# Reviewing a minibinder against a Dictyobacter DinB-like protein

An isoleucine lies at the heart of this site on the DinB-like domain-containing protein from Dictyobacter, with acidic neighbours beside it and the first helix of a 74-residue minibinder lying across it. All structures and all gains or losses in binding described here are computed, and none has been checked by experiment.

Target sequence: MAITSSLELMTPWRLLRSLRKTPYILQTLLRQVTSSQAQQAPHDAHEWSIIEVLCHLRDYEEIFFRRALLIITEECPHIPIPESNEELARKGEYKQQNITTVLDSLFTTRQAFLQTLNDLNEDQWMREGIHSEQFPITLKEAVLQVIIHDIDHIEQITQLLHEQDRRSNLA

Starting binder: SGYRFLIHLIIFDEDYDDDEEVLEELVDVLLNMDPDLDGEEVPKAFMEELDDVDEEDVEELVERYNYLESFYGR

Backbone model:
């Protein structure tokens, strides 16, 4: 097994490949998950259910895509600060959403995102924006943030699936 | 968590990115992995179970993990 270096993972080709993989991993993890199972409240009432995590991924996919488009189309833009996670969840009624509808929306946006990125040259990948009014980021870094965000929530979903399986076996 | 290191391997180091059967097998490993493994111990313990992994590979994985964690925290 060859381990990809930190420098190599930031090439456009590898970033695009990673962006293609995360939706497929999510689809595979969730293939047998029903809408009722996705809506099931976790043991810790302060944690999100599977459907709430997926709605968050859907909303942030749109936010990340708009951020990338801003960097592509404007000269060093100020990237807007999104609404809080709590406000997005309240407005979107995350707890009651349907897993198929949410995944379809997420993957449709990812496909548009990938199509946009696929045609870019190296100069465009090096374009910058001002993140959270604090520091510059390149488009490469903005895309890496999407991948890391996916990884965080794939981990979270995996943990929730394990929790549900353990509780089912003990019942 | 140990899941995070395995997810990193699947995403960044895969030799199998276009093969759905292989990705499904790797996801099955993810679902059966011990959730209680220490995140910093996972690269070494996990890689030691793979026959063709050496210490240089483990060091590279840890270096990359630390880079990505520092970047995400920026």
């Amino acid at each position: 097994m060859a381990i990809t270096s930190s420098l190599e993972l930031m090439t456009p080709w590898r970033l695009l490949r990673s962006l293609r993989k995360t939706p497929y991993i999510l689809q595979t993890l969730l293939r047998q998950v029903t809408s009722s199972q996705a809506q099931q409240a976790p043991h810790d009432a302060h944690e999100w259910s599977i459907i709430e995590v997926l709605c968050h991924l859907r909303d942030y996919e749109e936010i990340f895509f708009r951020r990338a488009l801003l960097i592509i189309t404007e000269e060093c833009p100020h990237i807007p600060i999104p609404e809080s996670n709590e406000e997005l969840a309240r407005k979107g009624e995350y707890k009651q959403q349907n897993i198929t509808t949410v995944l379809d929306s997420l993957f449709t946006t990812r496909q548009a995102f990938l199509q946009t990125l696929n045609d870019l040259n190296e100069d465009q990948w090096m374009r910058e924006g001002i993140h959270s009014e604090q520091f510059p980021i390149t488009l490469k870094e903005a895309v890496l943030q999407v991948i890391i965000h996916d990884i965080d929530h794939i981990e979270q979903i995996t943990q929730l699936l394990h929790e549900q399986d353990r509780r089912s076996n003990l019942a | 968590s140990g899941y995070r290191f395995l997810i990193h391997l699947i995403i960044f180091d895969e030799d199998y990115d276009d093969d759905e059967e292989v990705l499904e097998e790797l996801v099955d490993v993810l679902l059966n992995m011990d959730p209680d493994l220490d995140g910093e111990e996972v690269p070494k313990a996990f890689m030691e179970e793979l026959d063709d992994v050496d210490e240089e590979d483990v060091e590279e994985l840890v270096e990359r993990y630390n880079y990505l964690e520092s970047f995400y925290g920026r």

That isoleucine is target I151, initially surrounded by binder R4, I7, H8, I11 and F12. Binder helix 2 covers target Y24, I25, T28 and L29, while helix 4 reaches target L144, I148 and the N-terminal segment. Each round mutates the reference, meaning the best design so far, beginning with the starting binder.

## Round 1: I11L+L31F

With I11L+L31F in place, the target is predicted to be engaged worse than by the reference. Binder I11 normally fits against target S18, T22, I25 and I151, while binder L31 meets target L29. The variant cannot be placed reliably, so neither mutation can be singled out, and both are dropped.

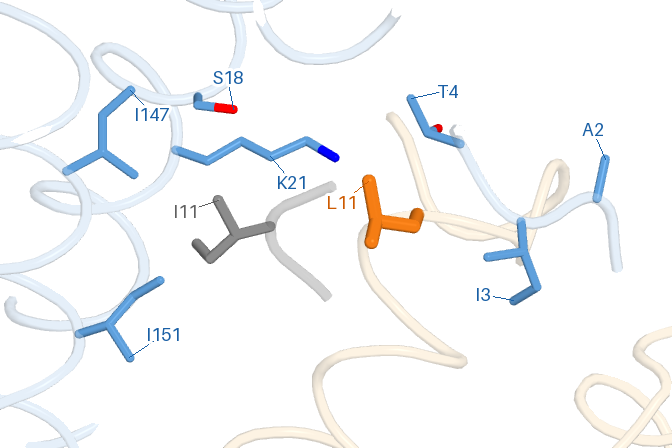
I11L is overlaid on the earlier pose near target S18, K21 and I151, with the old side chain gray, the new one orange and target residues blue. Dashes in these pictures mark polar contacts in a single prediction; the text follows the consensus of the predictions, so the two can differ.

## Round 2: L31H

In the presence of L31H, predicted binding appears greatly diminished. Binder L31 rests on target L29 and makes a backbone hydrogen bond to target H162; with histidine, no dependable pose emerges. A polar ring probably suits this hydrophobic contact poorly, and leucine stays.

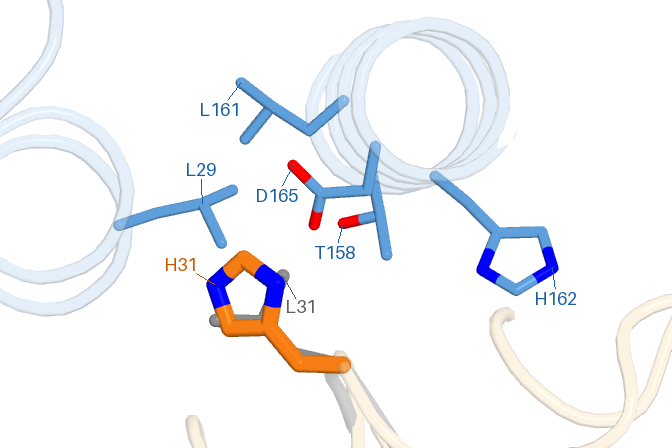
L31H is shown near target L29, T158 and H162.

## Round 3: R4Y+E24Y+V27R

The R4Y+E24Y+V27R variant is predicted to bind far less tightly than the reference and is discarded. The mutations remove salt bridges from binder R4 to target D152 and E155, and from binder E24 to target R31. They also put a charge where binder V27 meets target I25, T28 and L29. Any of these could hurt, but the new pose is too uncertain to say which.

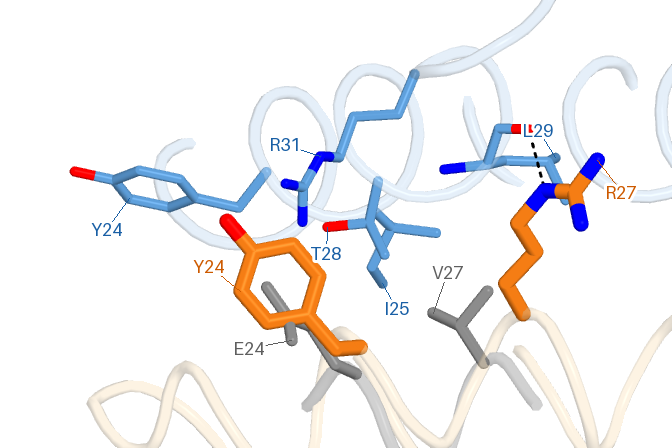
E24Y and V27R are shown against target Y24, I25, T28, L29 and R31.

## Round 4: R4S+I7L+E24K

For R4S+I7L+E24K, computed binding deteriorates versus the reference, which stands. Binder L7 keeps the isoleucine's partners, target I151, I154 and E155. However, binder S4 only grazes target I151 and E155, and binder K24 hardly reaches target Y24. The lost salt bridges are a plausible cause, although no mutation is tested separately.

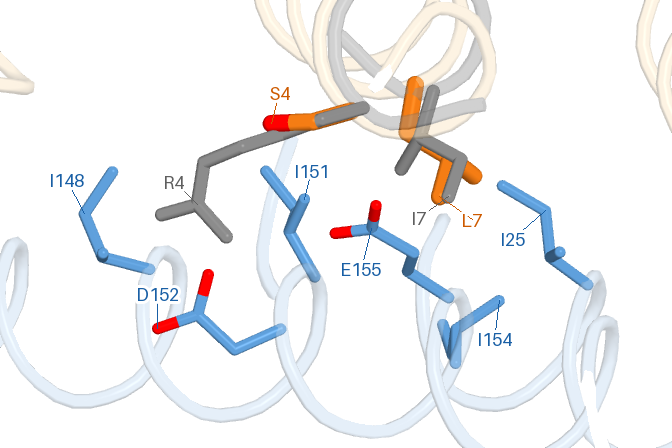
I7L and R4S are shown beside target I151, D152, I154 and E155.

## Round 5: I11V

With I11V in place, the modelled target is engaged about as well as by the reference. The shorter valine loses target I25 but keeps S18, T22 and I151, adding a backbone hydrogen bond to S18. Nearby, binder F12 gains contacts while binder D13 releases target I3 and T4. These changes may offset each other, and I11 remains in the reference.

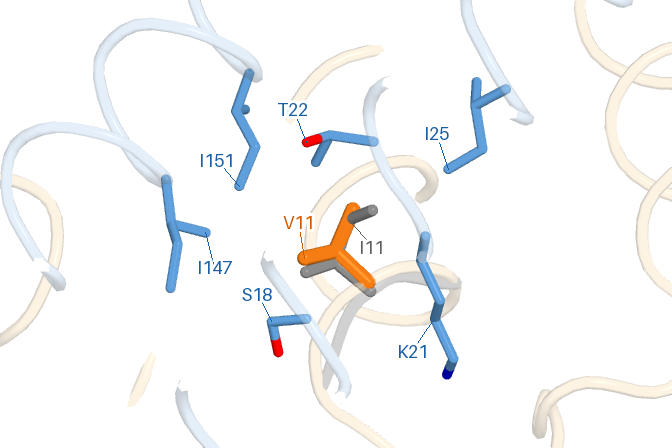
I11V is shown among target S18, T22, I25 and I151.

## Round 6: F12W

In the presence of F12W, computed binding appears diminished, so phenylalanine stays. Binder F12 lies against target I147 and I151, whereas tryptophan sits against target L9 and R14, with backbone hydrogen bonds to R14 and R17. Binder D13 also loses target I3 and T4. The larger ring may not fit the hydrophobic patch that phenylalanine covers.

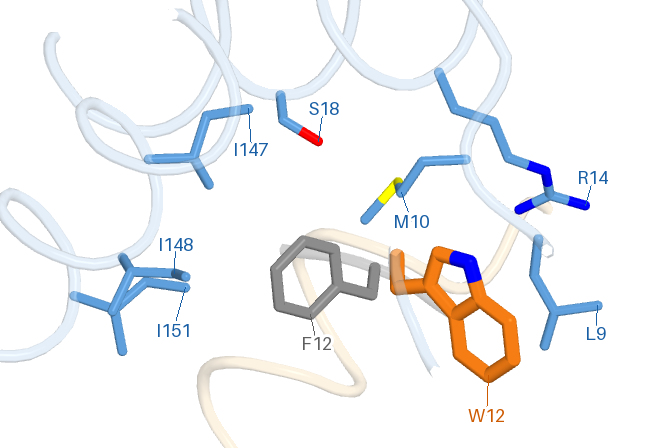
F12W is shown with target L9, R14, I147 and I151.

## Round 7: F5L

The complex with the F5L variant is predicted to be tighter than with the reference, and F5L is carried forward. Neither residue at binder position 5 touches the target consistently, so the effect is presumably indirect. Binder I11 gains target K21 and binder F12 gains target L144 and I148, while binder E24 and L68 lose packing. Helix 1 may settle differently, but the contacts do not establish a cause.

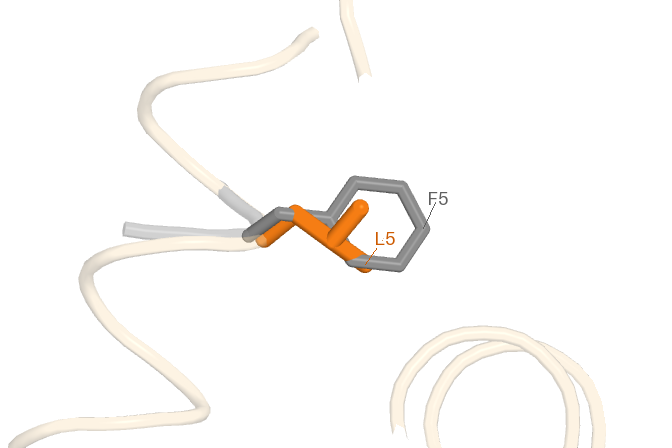
F5L is shown with no target residue near enough to draw.

## Round 8: L23N+Y72E

For L23N+Y72E, predicted binding deteriorates versus the reference, and neither mutation is kept. Binder L23 spans target K21, Y24 and I25, of which asparagine retains only Y24. Binder position 72 leaves target E141 and L144 for target Y60, a salt bridge to R67 and hydrogen bonds to H131 and Q145. The pose shifts, and binder R4 loses target D152. The new polar contacts apparently do not repay the losses.

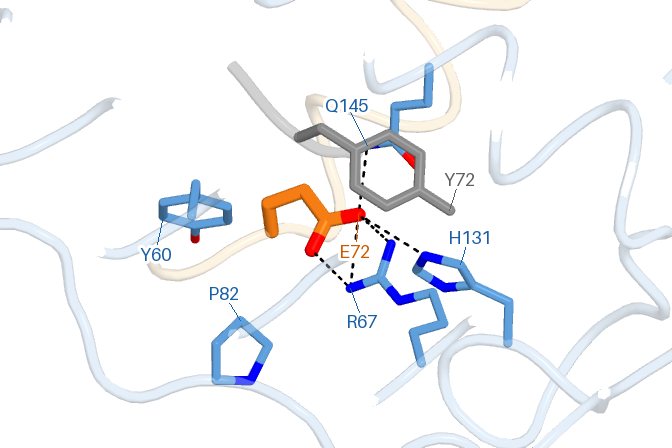
Y72E is shown near target Y60, R67, H131 and Q145, with the old binder overlaid on the new pose.

## Round 9: L30Y

With L30Y in place, the target is expected to be engaged far worse than by the reference, so leucine stays. Binder L30 rests against target T158 and makes a backbone hydrogen bond to target H162. Tyrosine merely brushes T158, the binder moves, and its I11 loses contacts with target S18 and K21. The ring is probably too bulky here.

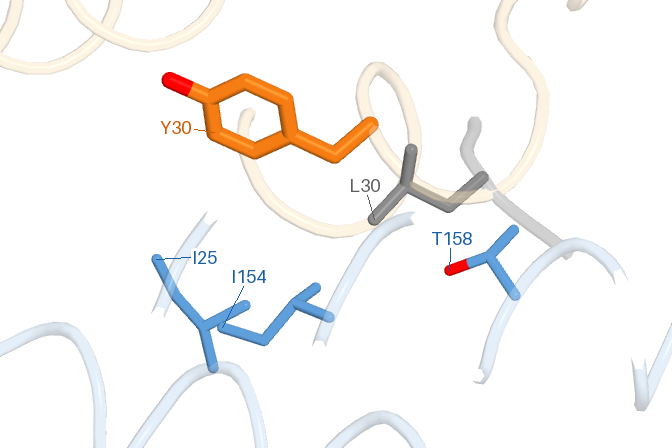
L30Y is shown beside target I25, I154 and T158.

## Round 10: D13F+E20P

In the presence of D13F+E20P, predicted binding appears enhanced, and both mutations enter the reference. Binder position 13 trades target M1, I3 and T4 for a backbone hydrogen bond to target K21. Binder P20 touches target Y24, as the glutamate does. The pose shifts, and binder E14 and D17 form salt bridges with target R14 and R17, respectively. The gain may come from bringing this acidic loop against a basic patch, but neither mutation can claim it alone.

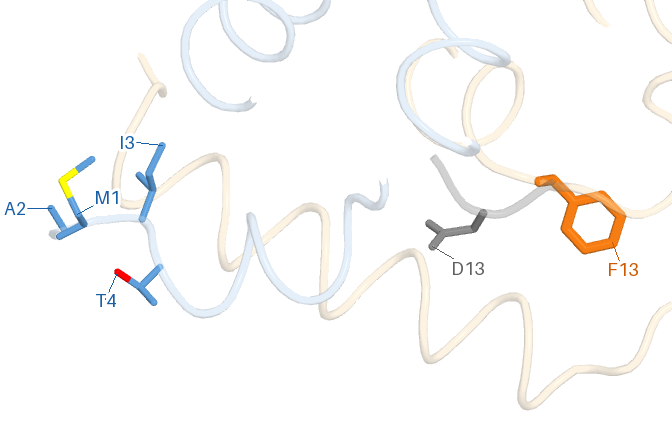
D13F is shown with target M1, A2, I3 and T4.

## Round 11: I11V+F71Y+Y72W

The I11V+F71Y+Y72W variant is predicted to bind about as tightly as the reference and is not adopted. Binder V11 again gives up target I25, and binder position 71 has no lasting contact before or after. Binder W72 keeps target I148 and adds Q145, while binder F12 gains target I147 and I151. The added packing brings no evident net benefit.

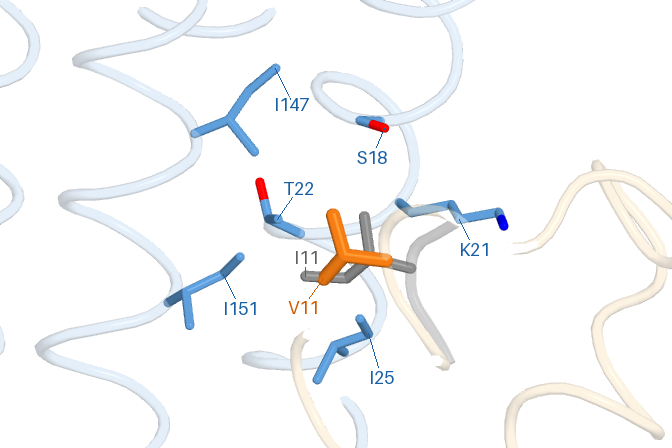
I11V is shown near target S18, K21, T22 and I151.

## Round 12: R64Q

For R64Q, computed binding holds steady versus the reference, which is unchanged. Binder R64 touches target L9 but lies near the like charge of target R14; glutamine is neutral and meets target M10 instead. Any relief from repulsion seems small or offset by the change in packing.

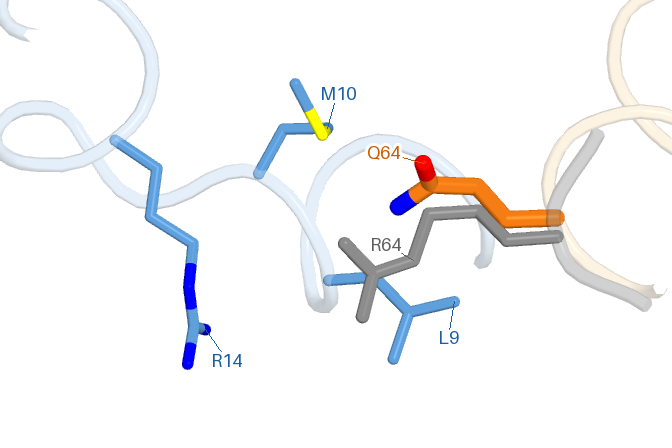
R64Q is shown beside target L9, M10 and R14.

## Round 13: Y3M+F13L+F71W

With Y3M+F13L+F71W in place, predicted engagement roughly matches the reference, and the set is left behind. Binder M3 keeps target T158 and Q159 and adds E155, but lacks the tyrosine's hydrogen bond to H162. Binder L13 makes backbone hydrogen bonds to target R17 and K21, and binder W71 newly reaches target E141 and L144. Gains and losses may cancel.

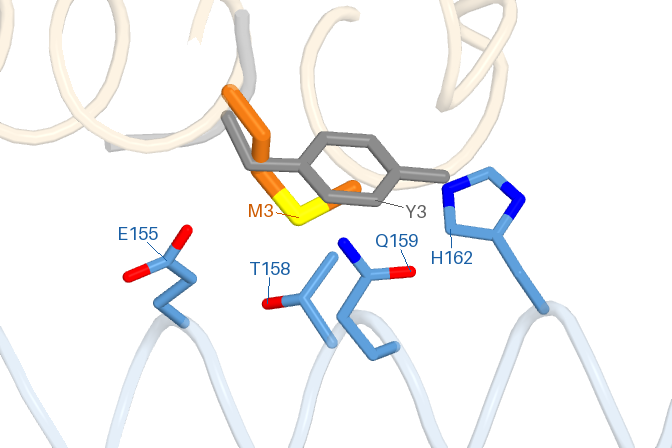
Y3M is shown against target E155, T158, Q159 and H162.

## Round 14: E24R+N32K+Y72F

In the presence of E24R+N32K+Y72F, modelled binding appears sharply diminished, and the reference stands. Binder E24 hydrogen-bonds to target Y24, whereas arginine only skims target Y24, T28 and R31. Binder K32 loses a faint contact with target H162, binder position 72 moves from target I148 to L144, and the pose shifts. Repulsion between binder R24 and target R31 could contribute, consistent with the variant containing E24K, though neither charge reversal is isolated.

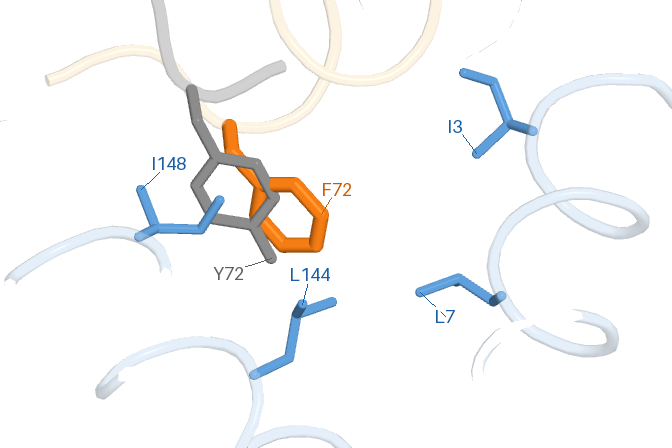
Y72F is shown with target I3, L7, L144 and I148.

## Round 15: R4K+I7F+F71K

The complex with R4K+I7F+F71K is predicted to be far weaker than with the reference, and the mutations are dropped. Binder R4 forms salt bridges with target D152 and E155, while lysine keeps only the one to D152. Binder F7 leaves target I151 and reaches I25 and T158; binder position 71 still has no stable partner. Binder D17 and E24 also lose their bonds to target K21 and Y24, respectively. Crowding by the ring and poorer charge pairing are both plausible causes.

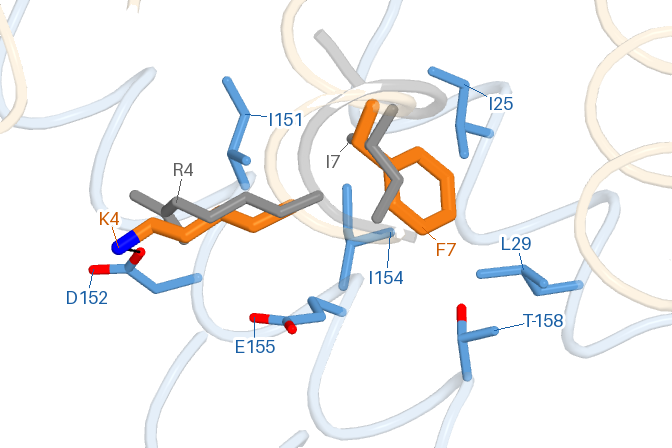
I7F and R4K are shown among target I25, I151, D152, E155 and T158.

## Round 16: I11V+P43V+R64Q

For I11V+P43V+R64Q, predicted binding improves over the reference, and all are kept. Binder V11 loses target I25 but adds a backbone hydrogen bond to S18, and binder Q64 again meets target M10. Binder F12 gains target I147, and binder P35 touches target H162 as binder L30 and L31 lose their backbone bonds to it. Binder position 43, in helix 3, has no persistent target contact. Since I11V and R64Q each change little alone, P43V may help through the fold, or the combination may matter.

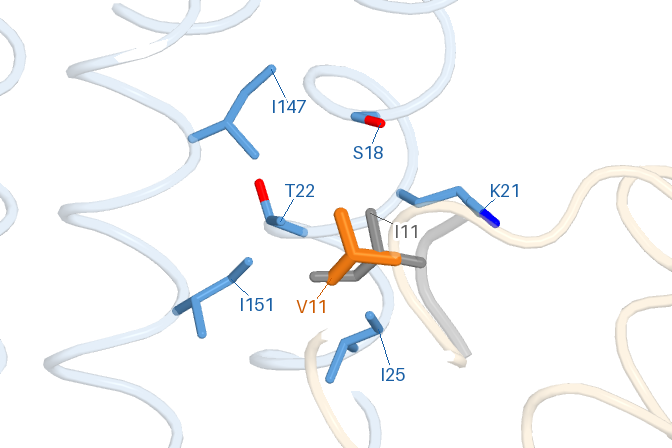
I11V is shown with target S18, K21, T22, I147 and I151.

## The resulting design

The best design carries F5L+I11V+D13F+E20P+P43V+R64Q. It is predicted to bind far better than the starting binder, and its interface is modelled with confidence.

Final binder: SGYRLLIHLIVFFEDYDDDPEVLEELVDVLLNMDPDLDGEEVVKAFMEELDDVDEEDVEELVEQYNYLESFYGR

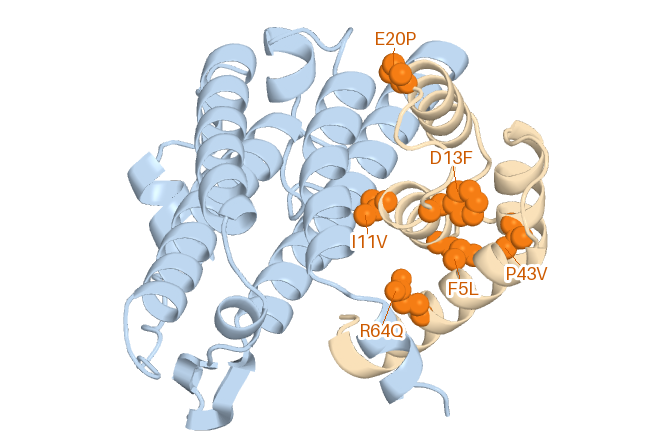
The whole final complex shows the target in pale blue and the binder in pale orange, with side chains that differ from the start as orange spheres.

## What this target wants

The predictions favor moderately sized hydrophobic side chains around target I151: binder I7, isoleucine or valine at 11, and F12. Beside them, they favor binder R4, which pairs with target D152 and E155. Along helix 2, they favor aliphatic L23, V27, L30 and L31 over target I25, L29 and T158, with binder E24 bonding to target Y24. The favored pose also sets acidic binder E14 and D17 against target R14, R17 and K21. Binder positions 3, 13, 64 and 71 accept some variation, and position 5 shows that residues outside the interface deserve attention.

The clearest things to avoid, judging by single-mutation predictions, are tryptophan at binder position 12, tyrosine at 30 and histidine at 31. With less certainty, the combined mutations argue against replacing R4, placing an aromatic ring at 7 or a polar residue at 23, and adding positive charge at 24 or 27.